The target is the Tat pathway signal protein from Hyphomicrobiales.

Target sequence: MAGKSGLASALAAAVMLSAPVMSANAAPEASVDIELNRLEQNGEACRMTFVTRNGLSADLESSGFEMVVFDAKGLVKMMTVFDFGALPAGKTVVRRFDLPDTGCESVSRILVNGAARCKGAGIEAADCAKALKTKNLTDAEFGS

Starting minibinder sequence: MSEEELKVFLKLYEKFKKKDKDLENAIRFLFHAYDNGDGNTTYYLFFEFPDGITRIYYEKIKRR

Structure prediction before any mutation:
Amino acid sequence: MAGKSGLASALAAAVMLSAPVMSANAAPEASVDIELNRLEQNGEACRMTFVTRNGLSADLESSGFEMVVFDAKGLVKMMTVFDFGALPAGKTVVRRFDLPDTGCESVSRILVNGAARCKGAGIEAADCAKALKTKNLTDAEFGS
Amino acid sequence: MSEEELKVFLKLYEKFKKKDKDLENAIRFLFHAYDNGDGNTTYYLFFEFPDGITRIYYEKIKRR
Repeated sequence: MAGKSGLASALAAAVMLSAPVMSANAAPEASVDIELNRLEQNGEACRMTFVTRNGLSADLESSGFEMVVFDAKGLVKMMTVFDFGALPAGKTVVRRFDLPDTGCESVSRILVNGAARCKGAGIEAADCAKALKTKNLTDAEFGS
Repeated sequence: MSEEELKVFLKLYEKFKKKDKDLENAIRFLFHAYDNGDGNTTYYLFFEFPDGITRIYYEKIKRR
């Protein structure tokens, strides 16, 4: 009797379609980067250099971060908002702050305590704190 | 700025200027009072200079 090939049955196995691997192009990381770049003794003052990048999609017309500076004993020396000004989207801006009558060796830690100002189109007050990334190139502790 | 805050600012400005006469050359000033929650207020004076550096002076003052 004529047996008939069932090679059509192999097609059922082809239904094992793997879900397509969604290879989305990685969007640029949306972040606000603050780098403590240098602590430099300038006479009686300790000069703090910050390198800040606005990695958000909108210009920041105003930005300010509350910084806490700790002394060598780990006690809070000062806590105030450092004004970083306008931060155009995608740009890196350098800000420098002098603490008079301060030896840089007495600065043990700088804490980014929060975003006090972060104003731009489509940007809510908390967005910059959530997007914050820190980097430290100094011997002091630095971070959020 | 209240009249009381202005008086504090001027007193502190004159005090710090004695130590740092270059403060007269600042191009922008900011004044901020921070309530420490312990009966003291810390006053922060920010002086921005033409070279882009900000000097941060501050003094803790007991409230009466």

All structures and outcomes here are computed predictions, so experiments might show something different.

## Round 1: D51M, R55Q, I56L

Binder D51 grazes target R96, and binder R55 rests on target D98. Binder I56 nestles among target M78, F82, F97 and L99, with a backbone hydrogen bond to D98. Would you expect these replacements to destabilise the complex?

Result: Yes, it is predicted to be greatly destabilised. The variant has no reliable placement on the target, and no single replacement can be blamed.

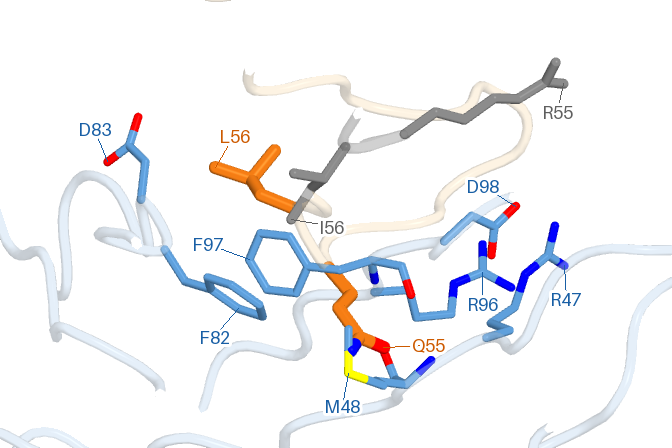
I56L and R55Q laid onto the earlier pose near target F82, F97 and D98, with old side chains gray, new ones orange and target residues blue. The close-ups each come from a single predicted structure, whose polar contacts are dashed; the discussion ignores those that don't recur across predictions.

## Round 2: I56R

Binder I56, in strand 3, contacts target M78, F82, F97 and L99. Does I56R retain, exceed or fall short of the starting design's predicted binding?

Result: It falls far short, with no dependable bound structure. This hydrophobic patch probably cannot accommodate a charged side chain.

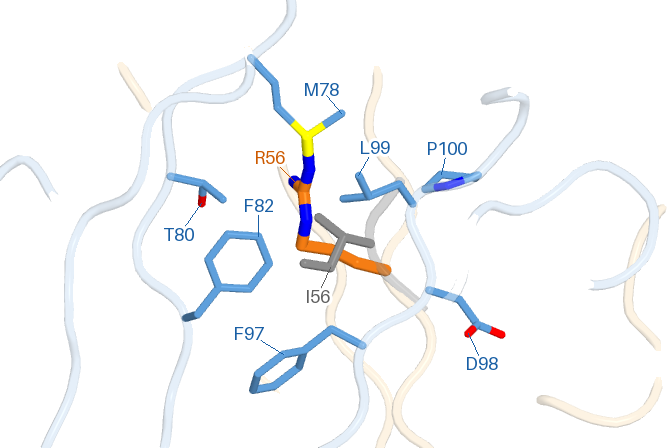
I56R beside target M78, F82, F97 and L99.

## Round 3: Y58S

Binder Y58, in strand 3, hydrogen-bonds to target K77 and lies against K77 and M78. What is the expected effect of Y58S on binding?

Result: Essentially none is expected, and the starting design remains the current lead. Serine makes no lasting target contact, suggesting that the tyrosine's contacts add little.

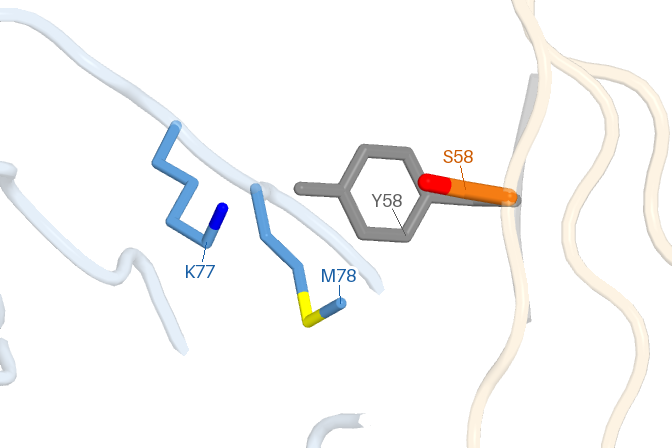
Y58S beside target K77 and M78.

## Round 4: F46W

Binder F46, in strand 2, leans on target T80. Is binding impaired by F46W?

Result: Yes, predicted binding is severely impaired. Tryptophan touches target V81 as well as T80, so lost contacts do not explain this. The larger ring may fit poorly.

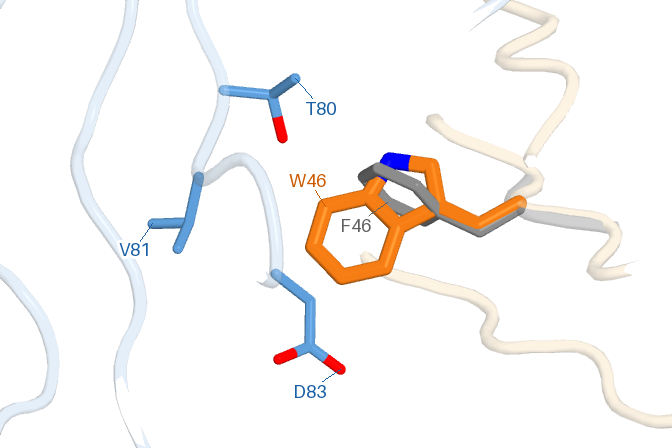
F46W near target T80, V81 and D83.

## Round 5: T54I

Binder T54, in strand 3, forms backbone hydrogen bonds with target R96 and D98 and touches F97. Would you expect T54I to destabilise the complex?

Result: No, it is predicted to be stabilised, and T54I is carried forward. Isoleucine keeps the same contacts. It preserves threonine's strand-friendly branching while removing the hydroxyl, which probably suits the nonpolar ring of target F97.

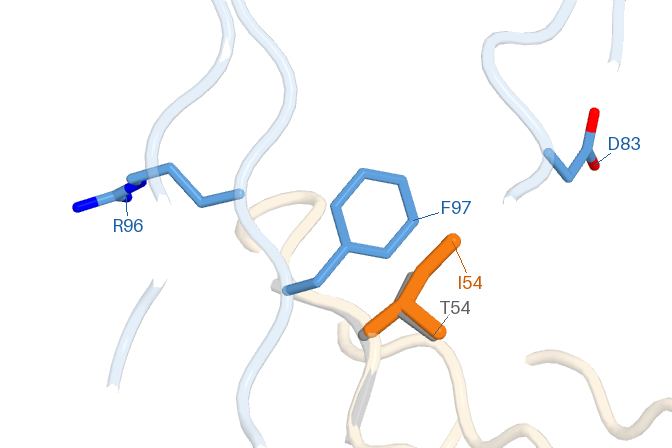
T54I beside target R96 and F97.

## Round 6: G52Q, R55Y, Y57F

In strand 3, binder G52 skims target R96, binder R55 forms a salt bridge with target D98, and binder Y57 rests on target P100. Does this variant retain, exceed or fall short of the current lead's predicted binding?

Result: It falls far short. Binder Q52 gains hydrogen bonds to target R95 and the R96 backbone, and the new rings still touch target D98 and P100. The salt bridge disappears, but the contacts do not establish a cause.

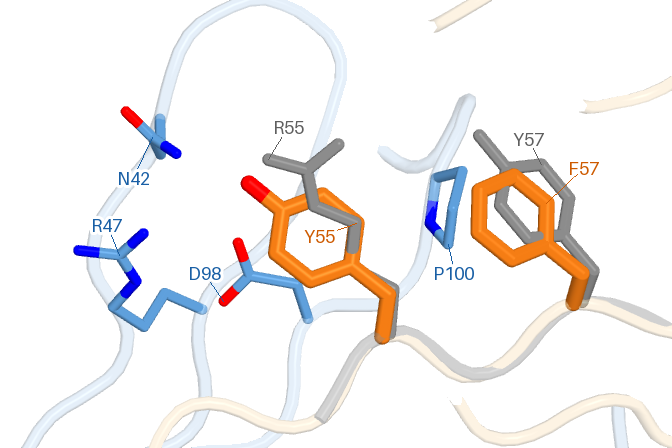
R55Y and Y57F near target D98 and P100.

## Round 7: Y44R, I53R, Y58F

Binder Y44, in strand 2, covers target M78, M79 and T80 and hydrogen-bonds to the M79 backbone. Binder I53 touches target R47, R96 and D98, while binder Y58 contacts target K77 and M78. What effect on binding is expected from these replacements?

Result: Binding is expected to diminish sharply, and no credible bound arrangement emerges. Arginine may be unwelcome beside the target's methionines or repelled by its arginines, though neither effect is isolated.

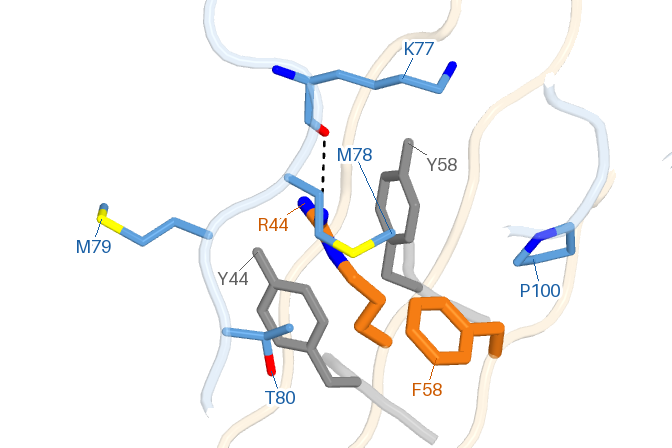
Y44R and Y58F near target K77, M78, M79 and T80.

## Round 8: K19R, I56V, Y57F

Binder K19, in helix 1, forms a salt bridge with target D101. Binder I56 occupies the hydrophobic patch, and binder Y57 meets target P100. Do these replacements impair binding?

Result: Yes, predicted binding is impaired. The salt bridge and P100 contact survive, but binder V56 loses target M78 and F82 while keeping F97 and L99. Although binder F46 now reaches target F82, the shorter valine is a plausible, unproven cause.

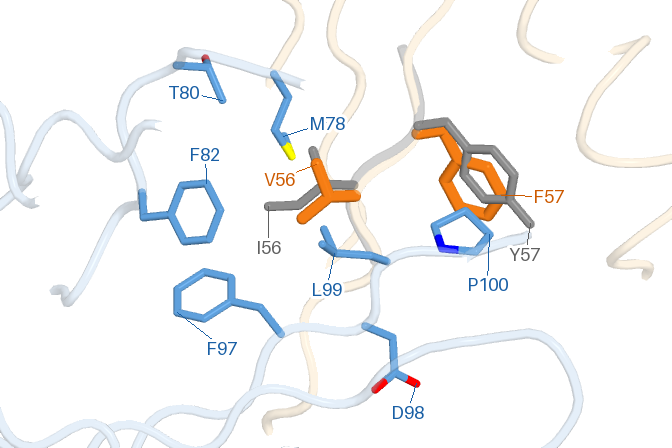
I56V and Y57F near target M78, F82, F97, L99 and P100.

## Round 9: I53V

Binder I53, in strand 3, lies against target R47, R96 and D98. Would you expect I53V to destabilise the complex?

Result: No, predicted stability stays about the same, and the current lead keeps I53. Valine reaches the same residues, so the extra carbon appears dispensable.

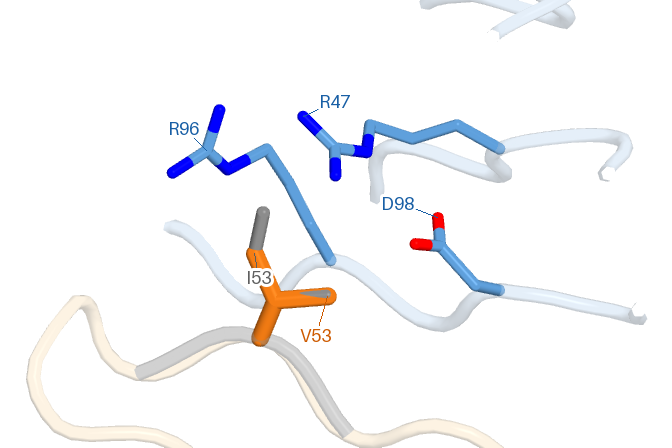
I53V beside target R47, R96 and D98.

## Round 10: L30F, I53A, I54L

Binder L30, in strand 1, brushes target D83. Binder I53 contacts target R47, R96 and D98, and binder I54 sits against target F97. Does this variant retain, exceed or fall short of the current lead's predicted binding?

Result: It falls far short. Binder F30 remains peripheral, and A53 only grazes target R47 and R96. Binder L54 keeps its predecessor's contacts and adds target R95. Lost packing at 53 or leucine's weaker strand preference could contribute.

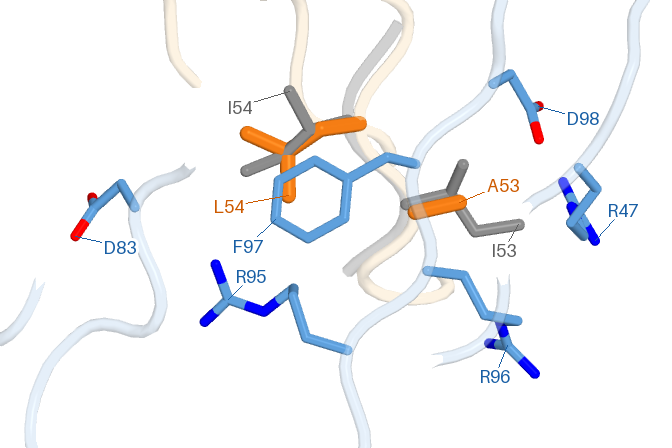
I54L and I53A near target R47, R95, R96 and F97.

## Round 11: R28E, Y34F, F46I

Binder R28, in strand 1, forms a salt bridge with target D83. Binder Y34 and F46 touch target M79 and T80, respectively. How are these replacements expected to affect binding?

Result: Little change is expected, and none is kept. The salt bridge disappears, binder F34 retains target M79, and binder I46 only skims the target. Binder I56 gains target T80, while binder Y58 loses its hydrogen bond to target K77. The salt bridge seems nonessential, although opposing effects could cancel.

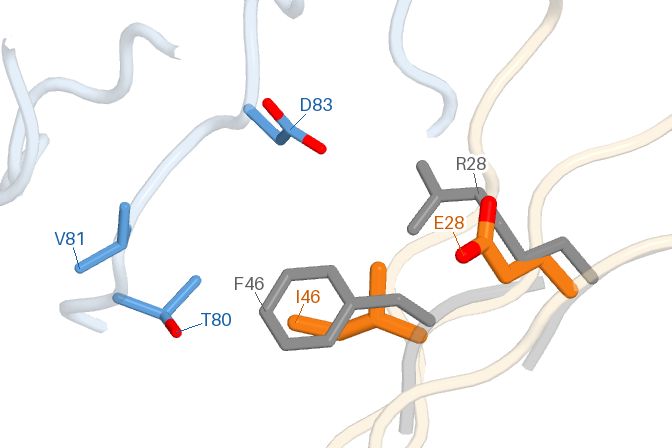
F46I and R28E near target T80, V81 and D83.

## Round 12: L30F, H32K, Y44F

Binder L30 and H32 lightly brush target D83 and T80, respectively. Binder Y44 spans target M78 to T80 and hydrogen-bonds to the M79 backbone. Is binding impaired by these replacements?

Result: No, predicted binding is preserved, and the current lead stands. Binder F30 stays marginal, and K32 makes no lasting contact. Binder F44 keeps target M78 and T80 but loses M79, and binder Y58 loses its hydrogen bond. The ring at 44 may matter more than its hydroxyl.

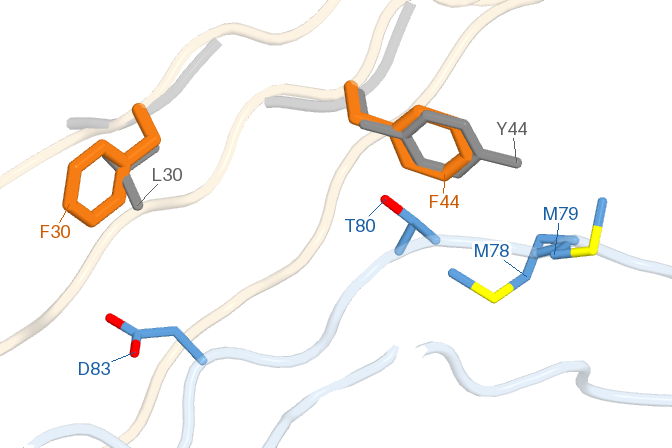
Y44F and L30F near target M78, M79, T80 and D83.

## Round 13: I54E, R55K, Y58E

Binder I54 touches target F97, binder R55 pairs with the charge of target D98, and binder Y58 contacts target K77 and M78. Would you expect these replacements to destabilise the complex?

Result: Yes, it is predicted to be greatly destabilised, with no trustworthy placement. A negative charge beside target F97 is a reasonable suspect, but the effects cannot be separated.

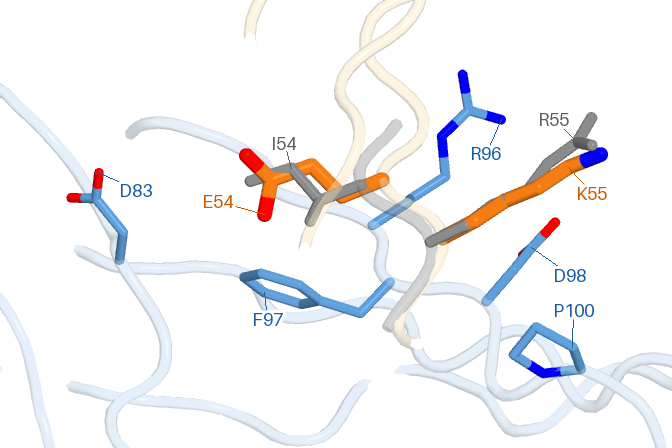
I54E and R55K near target R96, F97 and D98.

## Round 14: H32N, Y34R, R55P

In strand 1, binder H32 grazes target T80 and binder Y34 rests on target M79. Binder R55 forms its salt bridge with target D98. Does this variant retain, exceed or fall short of the current lead's predicted binding?

Result: It exceeds it, and all three replacements are carried forward. Binder N32 hydrogen-bonds to target T80 and the V81 backbone. Binder R34 still touches target M79, adding a hydrogen bond to its backbone and a salt bridge with target E66. Binder P55 touches target D98 without a salt bridge.

Elsewhere, binder L30 settles against target D83 and binder F46 gains target F82 and F97, while binder I56 loses target L99. The new polar contacts and shifted packing may explain the gain, but no replacement earns the credit alone.

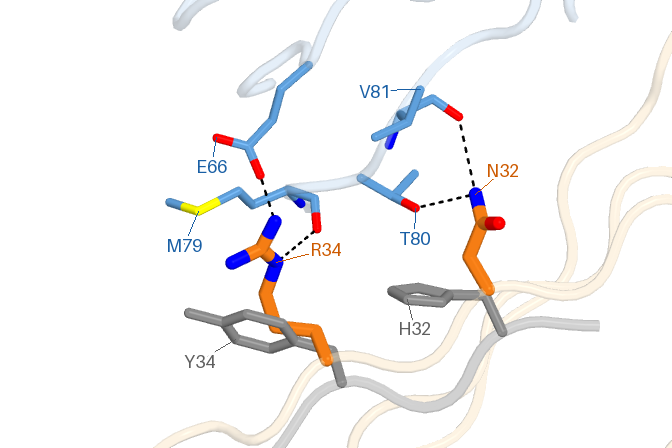
Y34R and H32N near target E66, M79, T80 and V81.

## Round 15: I53V

In the current lead, binder I53 still meets target R47, R96 and D98. What is the expected effect of I53V on binding in this setting?

Result: Essentially none is expected, and I53 stays. Valine again preserves the contacts, suggesting that either branched side chain suffices.

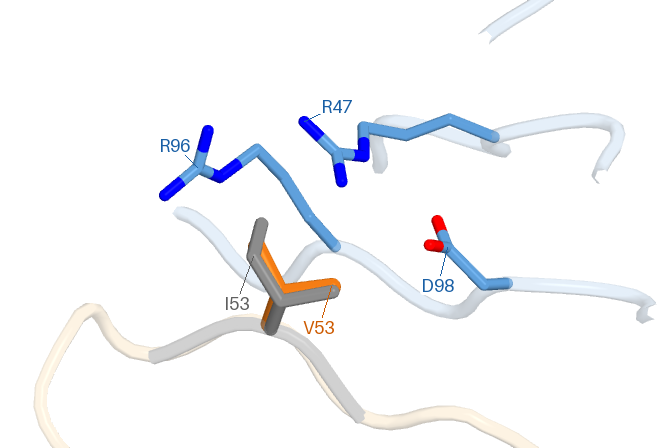
I53V near target R47, R96 and D98.

## Round 16: N32Y, Y44R, I54P

Binder N32 hydrogen-bonds to target T80 and V81, and binder Y44 covers target M78 to T80. Binder I54 touches target F97 and pairs with the backbone of R96 and D98. Do these replacements impair binding?

Result: Yes, predicted binding is severely impaired, with no convincing bound structure. Proline lacks the backbone NH used in strand pairing, which may be decisive, though the other replacements could also disrupt contacts.

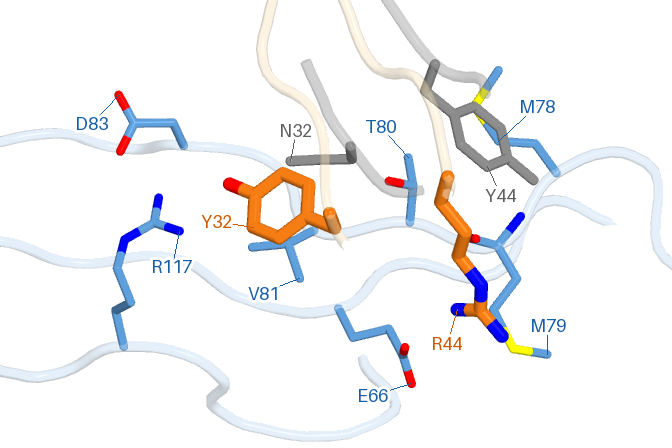
N32Y and Y44R laid onto the earlier pose near target M78, M79, T80 and V81.

## Round 17: Y13R

Binder Y13, in helix 1, has no persistent contact with the target. Would you expect Y13R to destabilise the complex?

Result: Yes, it is predicted to be destabilised. Arginine makes no lasting contact either, but binder N32 loses its bond to the target V81 backbone, while binder I56 regains target L99. The effect may be indirect, through the binder's own fold.

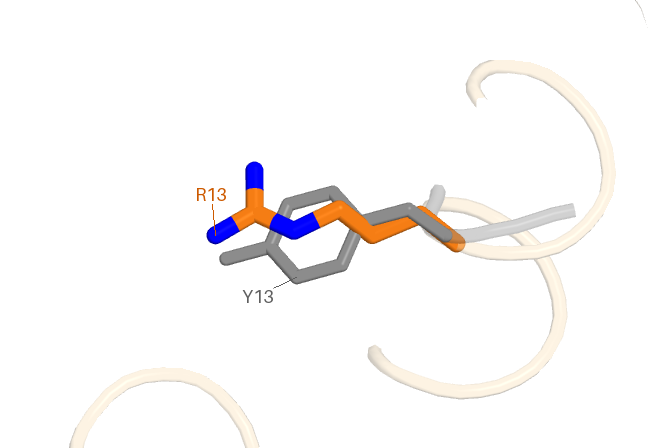
Y13R, with no target residue close enough to be drawn.

## What this target wants

The best design comes from round 14 and carries H32N, Y34R, T54I and R55P. It is predicted to bind far better than the start, with a confidently modelled interface.

Final sequence: MSEEELKVFLKLYEKFKKKDKDLENAIRFLFNARDNGDGNTTYYLFFEFPDGIIPIYYEKIKRR

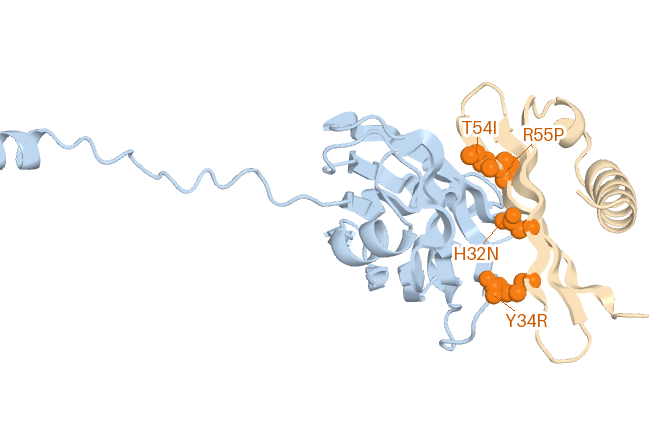
The final complex, with the target pale blue, the binder pale orange and side chains that differ from the start as orange spheres.

The predictions favor a binder strand that pairs with the backbone of target R96 and D98 through positions 54 and 56. Isoleucine suits both, meeting target F97 from 54 and target M78, F82 and F97 from 56. Binder position 53 accepts isoleucine or valine.

Alongside that strand, they favor an aromatic ring at binder position 44 over target M78 and T80. They also favor the combination of binder N32, R34 and P55, in which the first two make polar contacts with target T80, V81, M79 and E66. The contacts of binder R28 and Y58 appear dispensable.

The predictions argue against arginine at binder positions 13 and 56 and tryptophan at 46. Less certainly, because they occur only alongside other replacements, they discourage arginine at 44, alanine or arginine at 53, leucine, glutamate or proline at 54, and leucine or valine at 56.